Side-chain recognition between an antibody Fv and crayfish regucalcin

The target is regucalcin from Cherax quadricarinatus, possibly a single domain of the protein: MPDGMTIDIDGNLWVACFFGRQVICVDPKEAKVIRKIAIPSKNVTSVCWGGKDYSTLYVTSGALMTTPEERAAYPSSGGTFAVTGLGTKGTPPVNYKVNLDKLK

The starting binder is an antibody Fv with a heavy and a light chain: VH: QVQLQQSGAELVRPGTSVKISCKASGYTFEDYFLGWVKQRPGHGLEWIGDILVEFGFINYNEKFKGKATLTADTSSSTAYMQLSSLTSEDSAVYFCATEMGFTVYWGQGTTLTVSS VL: DIQMTQSSSSFSVSLGDRTTITCKASEDIGSYLAWFQQKPGNAPRLLISGASTLQTGVPSRFSGSGSGKDYTLSITSLQTEDVATYYCQQYYRSPWTFGGGTKLEIK

Backbone model:
């Protein structure tokens, strides 16, 4: 059950749920799930911050092209999803890039 | 086929406790949130809390802390909600639901009547 | 907590008409907004997620729109099977909260 994790500027953890087709945001001080982000792919493998001001959460996934509806809605299944509108951001990705290579 | 089968209706006295079950089938139980929703006539829907077994998270709406206790048994793929110190305000239909990506599956509902 | 307000508790509309149901959040919820339909005696049914993404099997006469704090559910060409109570729900931040519901009735 591998998963990737990253942290945002508020100190919250963003966790890839490999089999659960989602990314969750956890307050580590209270061990409380505060956000859930559905990812329409069979496997969710890693997360990292990027984009302008590091406000985009990039999520990598395993290939899942099982139905025409899923392909139409999520044509990038098996690739990388860009999640925006989260109301938070990460930090520059230097350590995160090294960690992604290690996680793979 | 994803299915959530809830336990039957309950008629109980004030001050007692009750445990409602939600048996899941057709998917990997521990990988997805299983949540509970309260519906009273005229009061709409209220999220009570949920459980994600894979990571051991149990989350409560603060409004229901001390009232509801959520547990799960992965060997039987069954979630439980215990409601304690029952009052007439707890009389409602309670639904379990699971969130699987952009899809939500619901149990049939369990009616709880708290009557003196 | 994020409060979700549906200002109308009920509407009476004619068959075939267009109807809109509104939902207002107490803060920006980033379009993390779902619409549910519920008929008496049944569990709710998810119609729309992400404010505008129609669920599989939901008729195309349903649509959702909005952003920030203000969201709408539209039903074009209203049909008898659309008589139900409609709830919005934010899933931007825990606790997940619902609007009070809007009951749709036929004149």
């Amino acid at each position: 059950m591998p998963d990737g994790m990253t942290i945002d500027i508020d100190g919250n953890l963003w966790v890839a749920c490999f089999f659960g087709r989602q990314v969750i945001c956890v307050d580590p001080k209270e061990a409380k799930v505060i956000r859930k982000i559905a990812i329409p792919s069979k496997n969710v493998t890693s997360v990292c911050w990027g984009g302008k001001d590091y406000s985009t959460l990039y999520v990598t996934s395993g290939a899942l092209m099982t139905t025409p509806e899923e392909r139409a809605a999520y044509p990038s299944s098996g690739g990388t999803f860009a999640v925006t509108g989260l109301g938070t951001k990460g930090t520059p990705p230097v350590n995160y890039k090294v960690n992604l290579d290690k996680l793979k | 086929q994803v299915q959530l089968q809830q336990s039957g209706a309950e008629l109980v006295r004030p001050g007692t406790s009750v445990k409602i079950s939600c048996k899941a089938s057709g998917y990997t139980f521990e990988d997805y949130f299983l949540g509970w929703v309260k519906q009273r006539p005229g009061h709409g829907l209220e999220w009570i809390g949920d459980i994600l077994v894979e990571f051991g998270f149990i989350n409560y709406n603060e409004k229901f802390k001390g009232k509801a206790t959520l547990t799960a048994d992965t060997s039987s793929s069954t979630a439980y909600m215990q409601l304690s110190s029952l009052t007439s305000e707890d009389s409602a239909v309670y639904f379990c639901a699971t969130e699987m990506g952009f899809t939500v599956y619901w149990g049939q509902g369990t009616t709880l009547t708290v009557s003196s | 907590d994020i409060q979700m307000t549906q200002s109308s508790s009920s509407f009476s509309v004619s068959l075939g008409d267009r109807t809109t149901i509104t939902c207002k959040a107490s803060e920006d919820i980033g379009s993390y907004l779902a619409w549910f339909q519920q008929k008496p005696g049944n569990a709710p049914r998810l119609l729309i997620s992400g404010a505008s993404t129609l669920q599989t099997g939901v008729p195309s006469r349903f649509s959702g729109s909005g952003s920030g704090k203000d969201y709408t559910l539209s039903i074009t060409s209203l049909q008898t099977e659309d008589v139900a109570t409609y709830y919005c729900q934010q899933y931007y931040r825990s606790p997940w909260t619902f609007g009070g519901g809007t009951k749709l009735e036929i004149k």

The site lies mainly along target strands spanning V15 to A38 and the loop from C17 to R21, with P40 and the loop around L86 nearby. It mixes aliphatic and aromatic side chains with basic ones. Numbering is sequential along each chain, with no antibody scheme applied. Residues labelled heavy or light belong to the binder, and all others to the target. All structures and binding effects here are model predictions, and experiments might show something different.

The starting design, which has no reliable pose on the target, is the first reference for comparison. One variant combines heavy F33L in CDR-H1 with heavy E54G in CDR-H2, and predicted affinity falls. The edits exchange an aromatic ring for a smaller branched side chain and remove an acid. The variant is no more firmly placed than its parent, so no contact accounts for the loss.

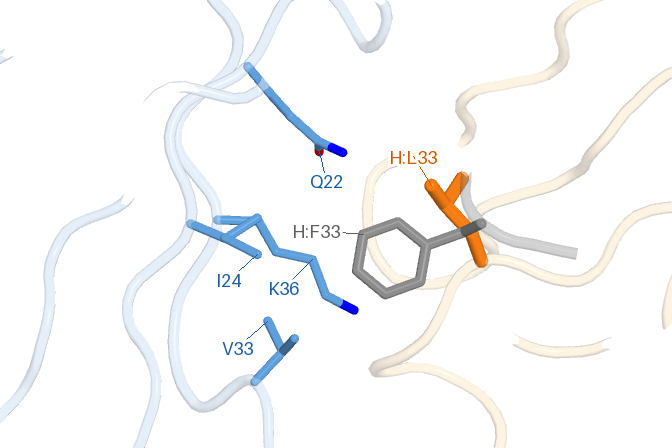
Heavy F33L is shown near target Q22, I24, V33 and K36, with the old side chain gray, the new one orange and target residues blue. Here and below, any dashes link polar atoms that lie close in one sampled model; the text follows the consensus of the predictions, so the two can differ.

With heavy E99L in CDR-H3, predicted affinity falls. A carboxylate gives way to a hydrocarbon of similar size. Because this is the only edit, glutamate appears preferable to leucine here, although the uncertain pose cannot show why.

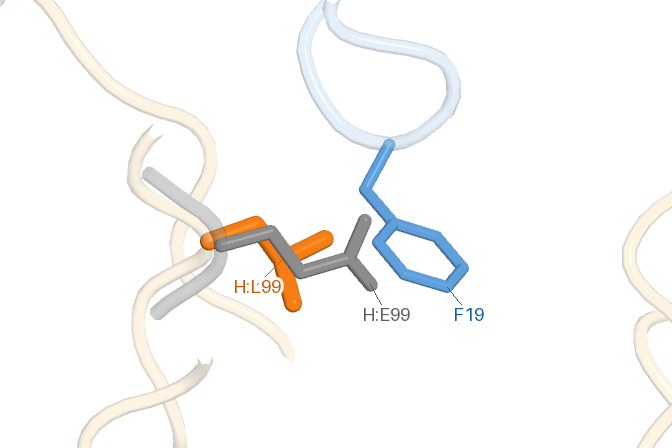
Heavy E99L is shown with target F19, the old binder laid onto the new pose.

Heavy Y32R together with heavy F33N lowers predicted affinity. Two adjacent CDR-H1 rings become flexible, polar side chains. Losing aromatic surface is a possible cause, but there are no dependable contacts to test that idea.

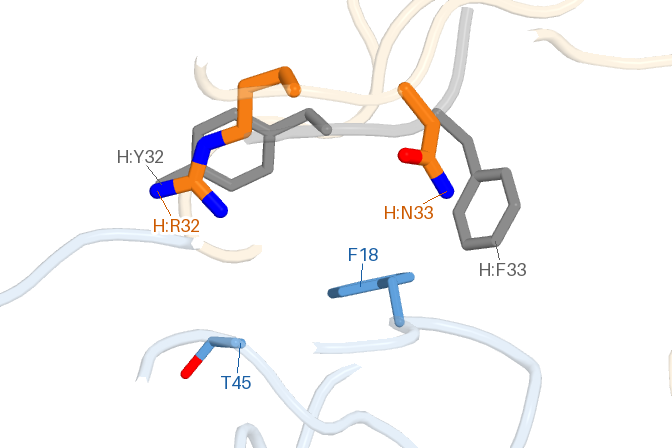
Heavy Y32R and F33N are shown with target F18 and T45, the old binder laid onto the new pose.

The next variant pairs heavy F57Y in CDR-H2 with light T56K in CDR-L2. Predicted affinity falls. One edit adds a hydroxyl to a ring and the other adds a positive charge. The binding mode remains unresolved, and neither edit can be singled out.

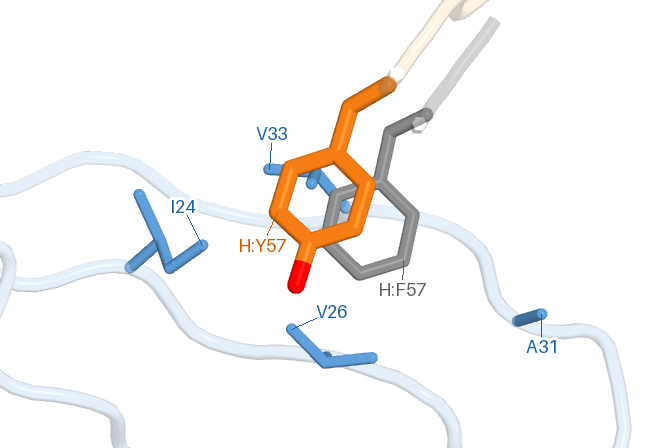
Heavy F57Y is shown with target I24, V26, A31 and V33.

When heavy F57Y is combined with heavy G101R, predicted affinity drops. Arginine brings bulk and charge to CDR-H3 and removes the backbone freedom of glycine. Again, no trustworthy pose is available to explain the result.

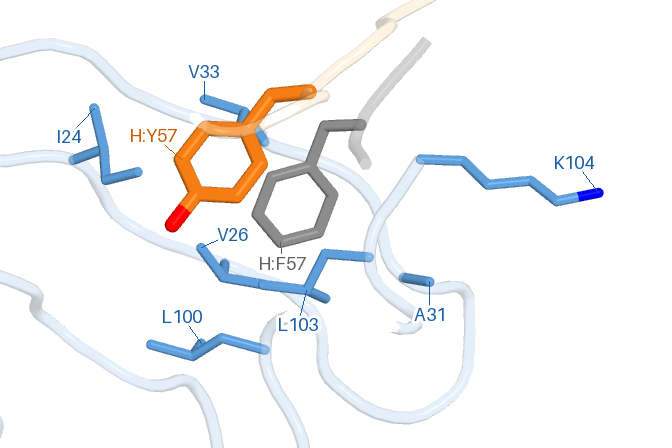
Heavy F57Y is shown with target I24, V26, A31, V33, L100, L103 and K104.

For heavy F55R with heavy F57Y, both in CDR-H2, predicted affinity falls. The loop becomes more polar and the pose stays uncertain. The three variants containing heavy F57Y each add a positive charge as well, so the hydroxyl and the charge cannot be judged separately. The starting sequence remains the best design so far.

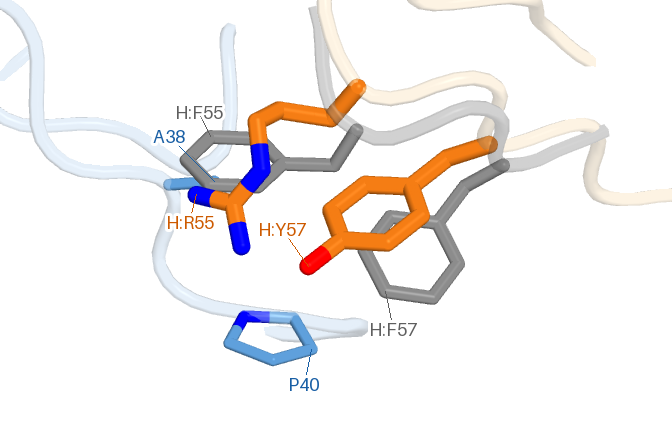
Heavy F55R and F57Y are shown with target A38 and P40, the old binder laid onto the new pose.

Heavy T103E in CDR-H3 raises predicted affinity. The Fv now settles into a defined pose, in which the new glutamate only grazes R21 and Y74. An acid may suit the neighbourhood of an arginine, but no salt bridge is seen, and such marginal contact does not fully explain the gain. The edit is kept, and this variant becomes the best design so far.

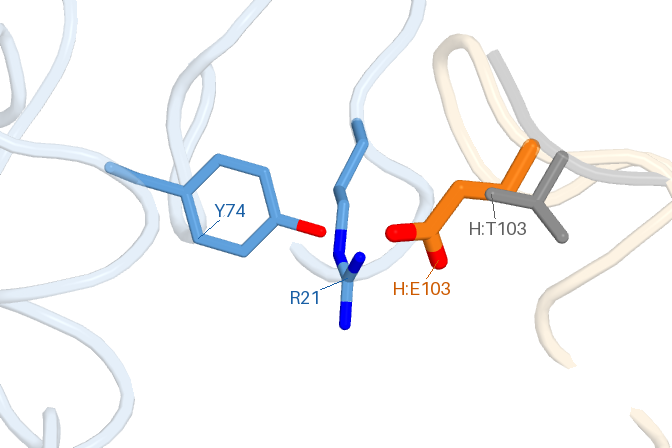
Heavy T103E is shown with target R21 and Y74.

Light W96E in CDR-L3 leaves predicted affinity about the same. The tryptophan lies against I34, R35 and K36, whereas the glutamate gives up that packing and forms a salt bridge with K36. The charge pair seems roughly to repay the lost surface, suggesting that this position can engage the lysine in more than one way. The edit is not carried forward.

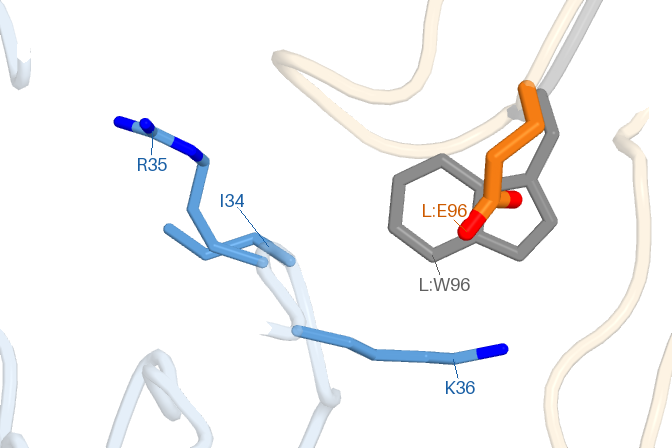
Light W96E is shown with target I34, R35 and K36.

With heavy Y32R and heavy F57Y together, predicted affinity falls sharply. In the best design so far, heavy Y32 hydrogen-bonds to the backbone of F19 and rests on G20, while heavy F57 covers I24, V26, A31 and V33. The variant loses its defined pose. Arginine may fit poorly where a flat ring meets the target loop, and a hydroxyl may be costly to bury on a hydrocarbon patch. Either or both could be responsible.

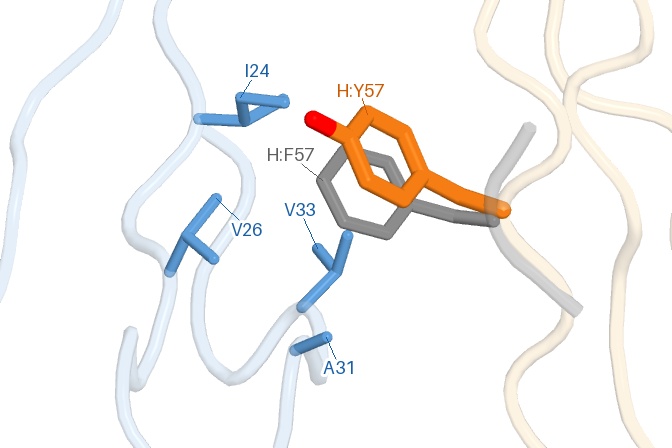
Heavy F57Y is shown with target I24, V26, A31 and V33, the variant laid onto the earlier design's pose.

Heavy Y32N is then tried alone, and predicted affinity falls. The pose again becomes unreliable, so this variant isolates heavy Y32 as important. Asparagine can form hydrogen bonds, but it is probably too short to reach the F19 backbone as tyrosine does, and it has no ring to lay over G20.

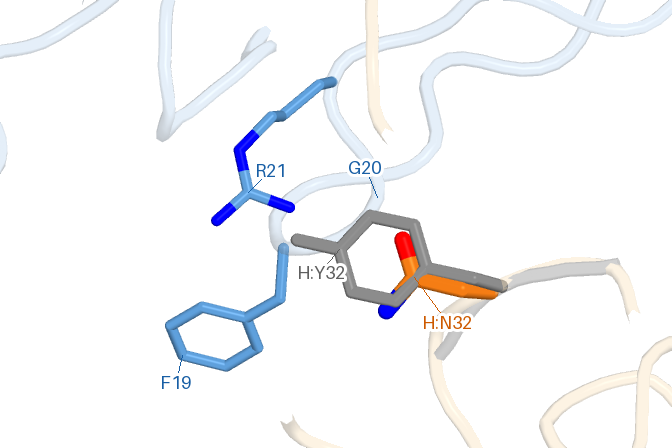
Heavy Y32N is shown with target F19, G20 and R21.

Combining heavy F33Y with light W96N brings a large fall in predicted affinity. Before the edits, heavy F33 nestles among Q22, I24, V33 and K36, and light W96 lies along I34 to K36. Afterwards the Fv cannot be placed with confidence. The added hydroxyl may crowd heavy position 33, while asparagine offers neither the surface of tryptophan nor the charge of glutamate. Both edits alter neighbours of K36, and their effects are not separated.

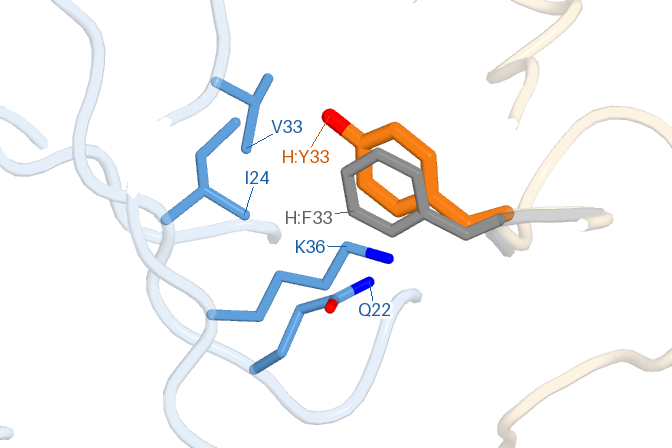
Heavy F33Y is shown with target Q22, I24, V33 and K36, the variant laid onto the earlier design's pose.

With heavy D31Y in CDR-H1 and heavy F55Y in CDR-H2, predicted affinity rises. Heavy position 31 touches F19 both before and after, but an aromatic ring is plausibly a better partner for phenylalanine than a carboxylate is. Heavy Y55 keeps the contact with C17 and loses the one that phenylalanine makes with V15. The gain belongs to the pair, and both edits enter the best design so far.

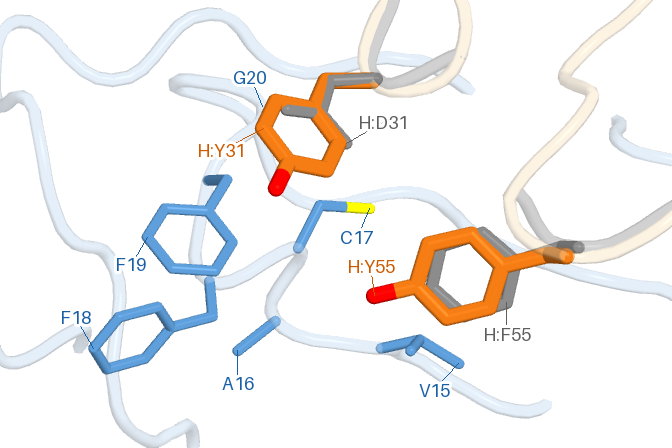
Heavy D31Y and F55Y are shown with target V15, A16, C17, F18, F19 and G20.

Light Y32F in CDR-L1 makes little difference to predicted affinity. Both rings sit against I37 and L86, and only tyrosine hydrogen-bonds to the backbone of T84. That bond apparently adds little, perhaps because water can satisfy the same groups in the unbound proteins. Tyrosine stays for now.

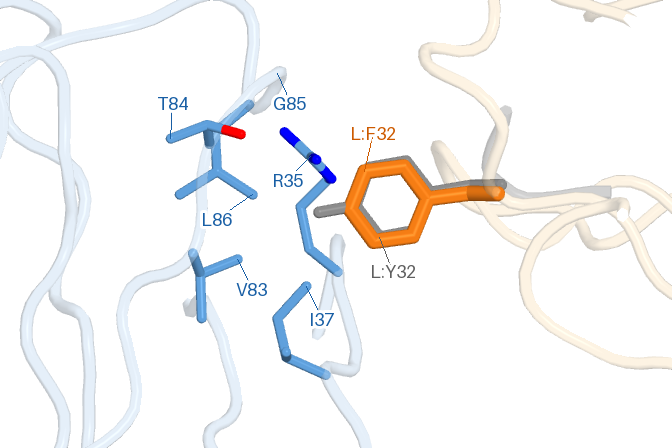
Light Y32F is shown with target R35, I37, V83, T84, G85 and L86.

Light S94L and light W96Y are introduced together in CDR-L3, and predicted affinity rises. The backbone hydrogen bond between light position 94 and I34 survives, and leucine extends the packing from I34 alone to V33 and K36. Light Y96 gives up tryptophan's contacts with I34 and R35, but both lies against K36 and hydrogen-bonds to it. This suits a lysine, with its hydrocarbon stem and polar tip. Either edit may supply the gain, and both are carried forward.

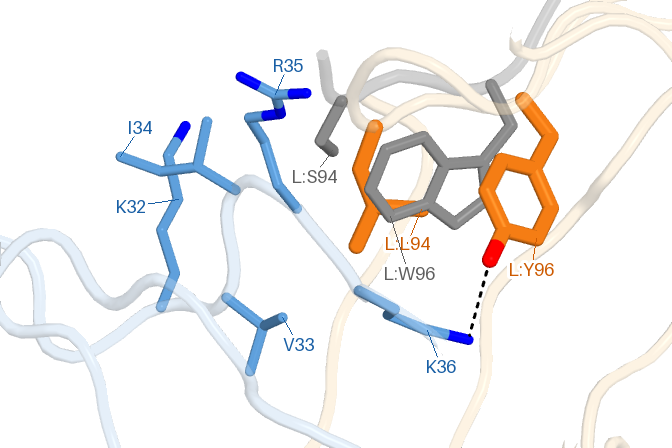
Light S94L and W96Y are shown with target K32, V33, I34, R35 and K36.

Pairing light S31T with light Y32F in CDR-L1 raises predicted affinity. Neither serine nor threonine at light position 31 makes a lasting target contact. In the best design so far, light Y32 now touches only I37, and phenylalanine reaches L86 as well. The earlier neutral result for light Y32F comes from a different CDR-L3 background, so the gain could reflect that context, an indirect effect of threonine, or both. The two edits are kept.

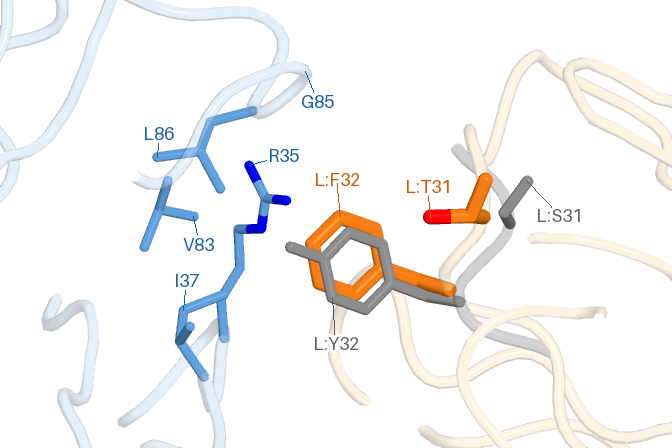
Light S31T and Y32F are shown with target R35, I37, V83, G85 and L86.

This variant is the best design overall, carrying heavy D31Y, F55Y and T103E and light S31T, Y32F, S94L and W96Y. Its predicted affinity is far above that of the start, although confidence in the modelled interface is only moderate.

Its sequence is: VH: QVQLQQSGAELVRPGTSVKISCKASGYTFEYYFLGWVKQRPGHGLEWIGDILVEYGFINYNEKFKGKATLTADTSSSTAYMQLSSLTSEDSAVYFCATEMGFEVYWGQGTTLTVSS VL: DIQMTQSSSSFSVSLGDRTTITCKASEDIGTFLAWFQQKPGNAPRLLISGASTLQTGVPSRFSGSGSGKDYTLSITSLQTEDVATYYCQQYYRLPYTFGGGTKLEIK

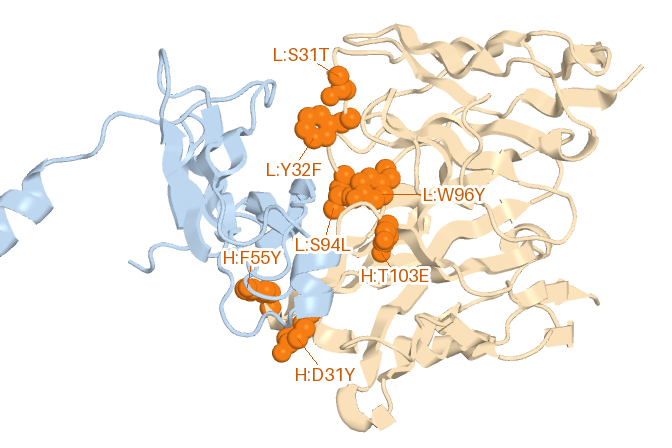
The final complex is shown with the target pale blue, the binder pale orange and the side chains that differ from the start as orange spheres.

The predictions favor a binder that surrounds K36 with acids and rings. Heavy D50 and E99 form salt bridges with it, which may explain the cost of heavy E99L, while light Y96 adds a hydrogen bond and heavy F33 and light L94 pack against it. The adjoining strand backbone is held by hydrogen bonds from heavy N59 to V33 and from light L94 to I34. Light Y92 engages R35 and the backbone of L86.

Elsewhere the modelled interface relies largely on aromatic side chains. Phenylalanines cover the mostly nonpolar patches: heavy F33 and F57 around I24 and V33, heavy F102 on A38 and P40, and light F32 on I37 and L86. Tyrosines at heavy 31, 32 and 55 meet the loop from C17 to R21, with heavy Y32 hydrogen-bonding to both the F19 backbone and R21. Glutamate is favored over threonine at heavy 103, despite having no steady contact in the final model.

The clearest edits to avoid, on these predictions, are those that remove the ring at heavy 32 or the acid at heavy 99. Replacing heavy F33 or F57, placing asparagine at light 96 and adding positive charge also accompany lower predicted affinity, but only in paired edits, so those cautions are less certain.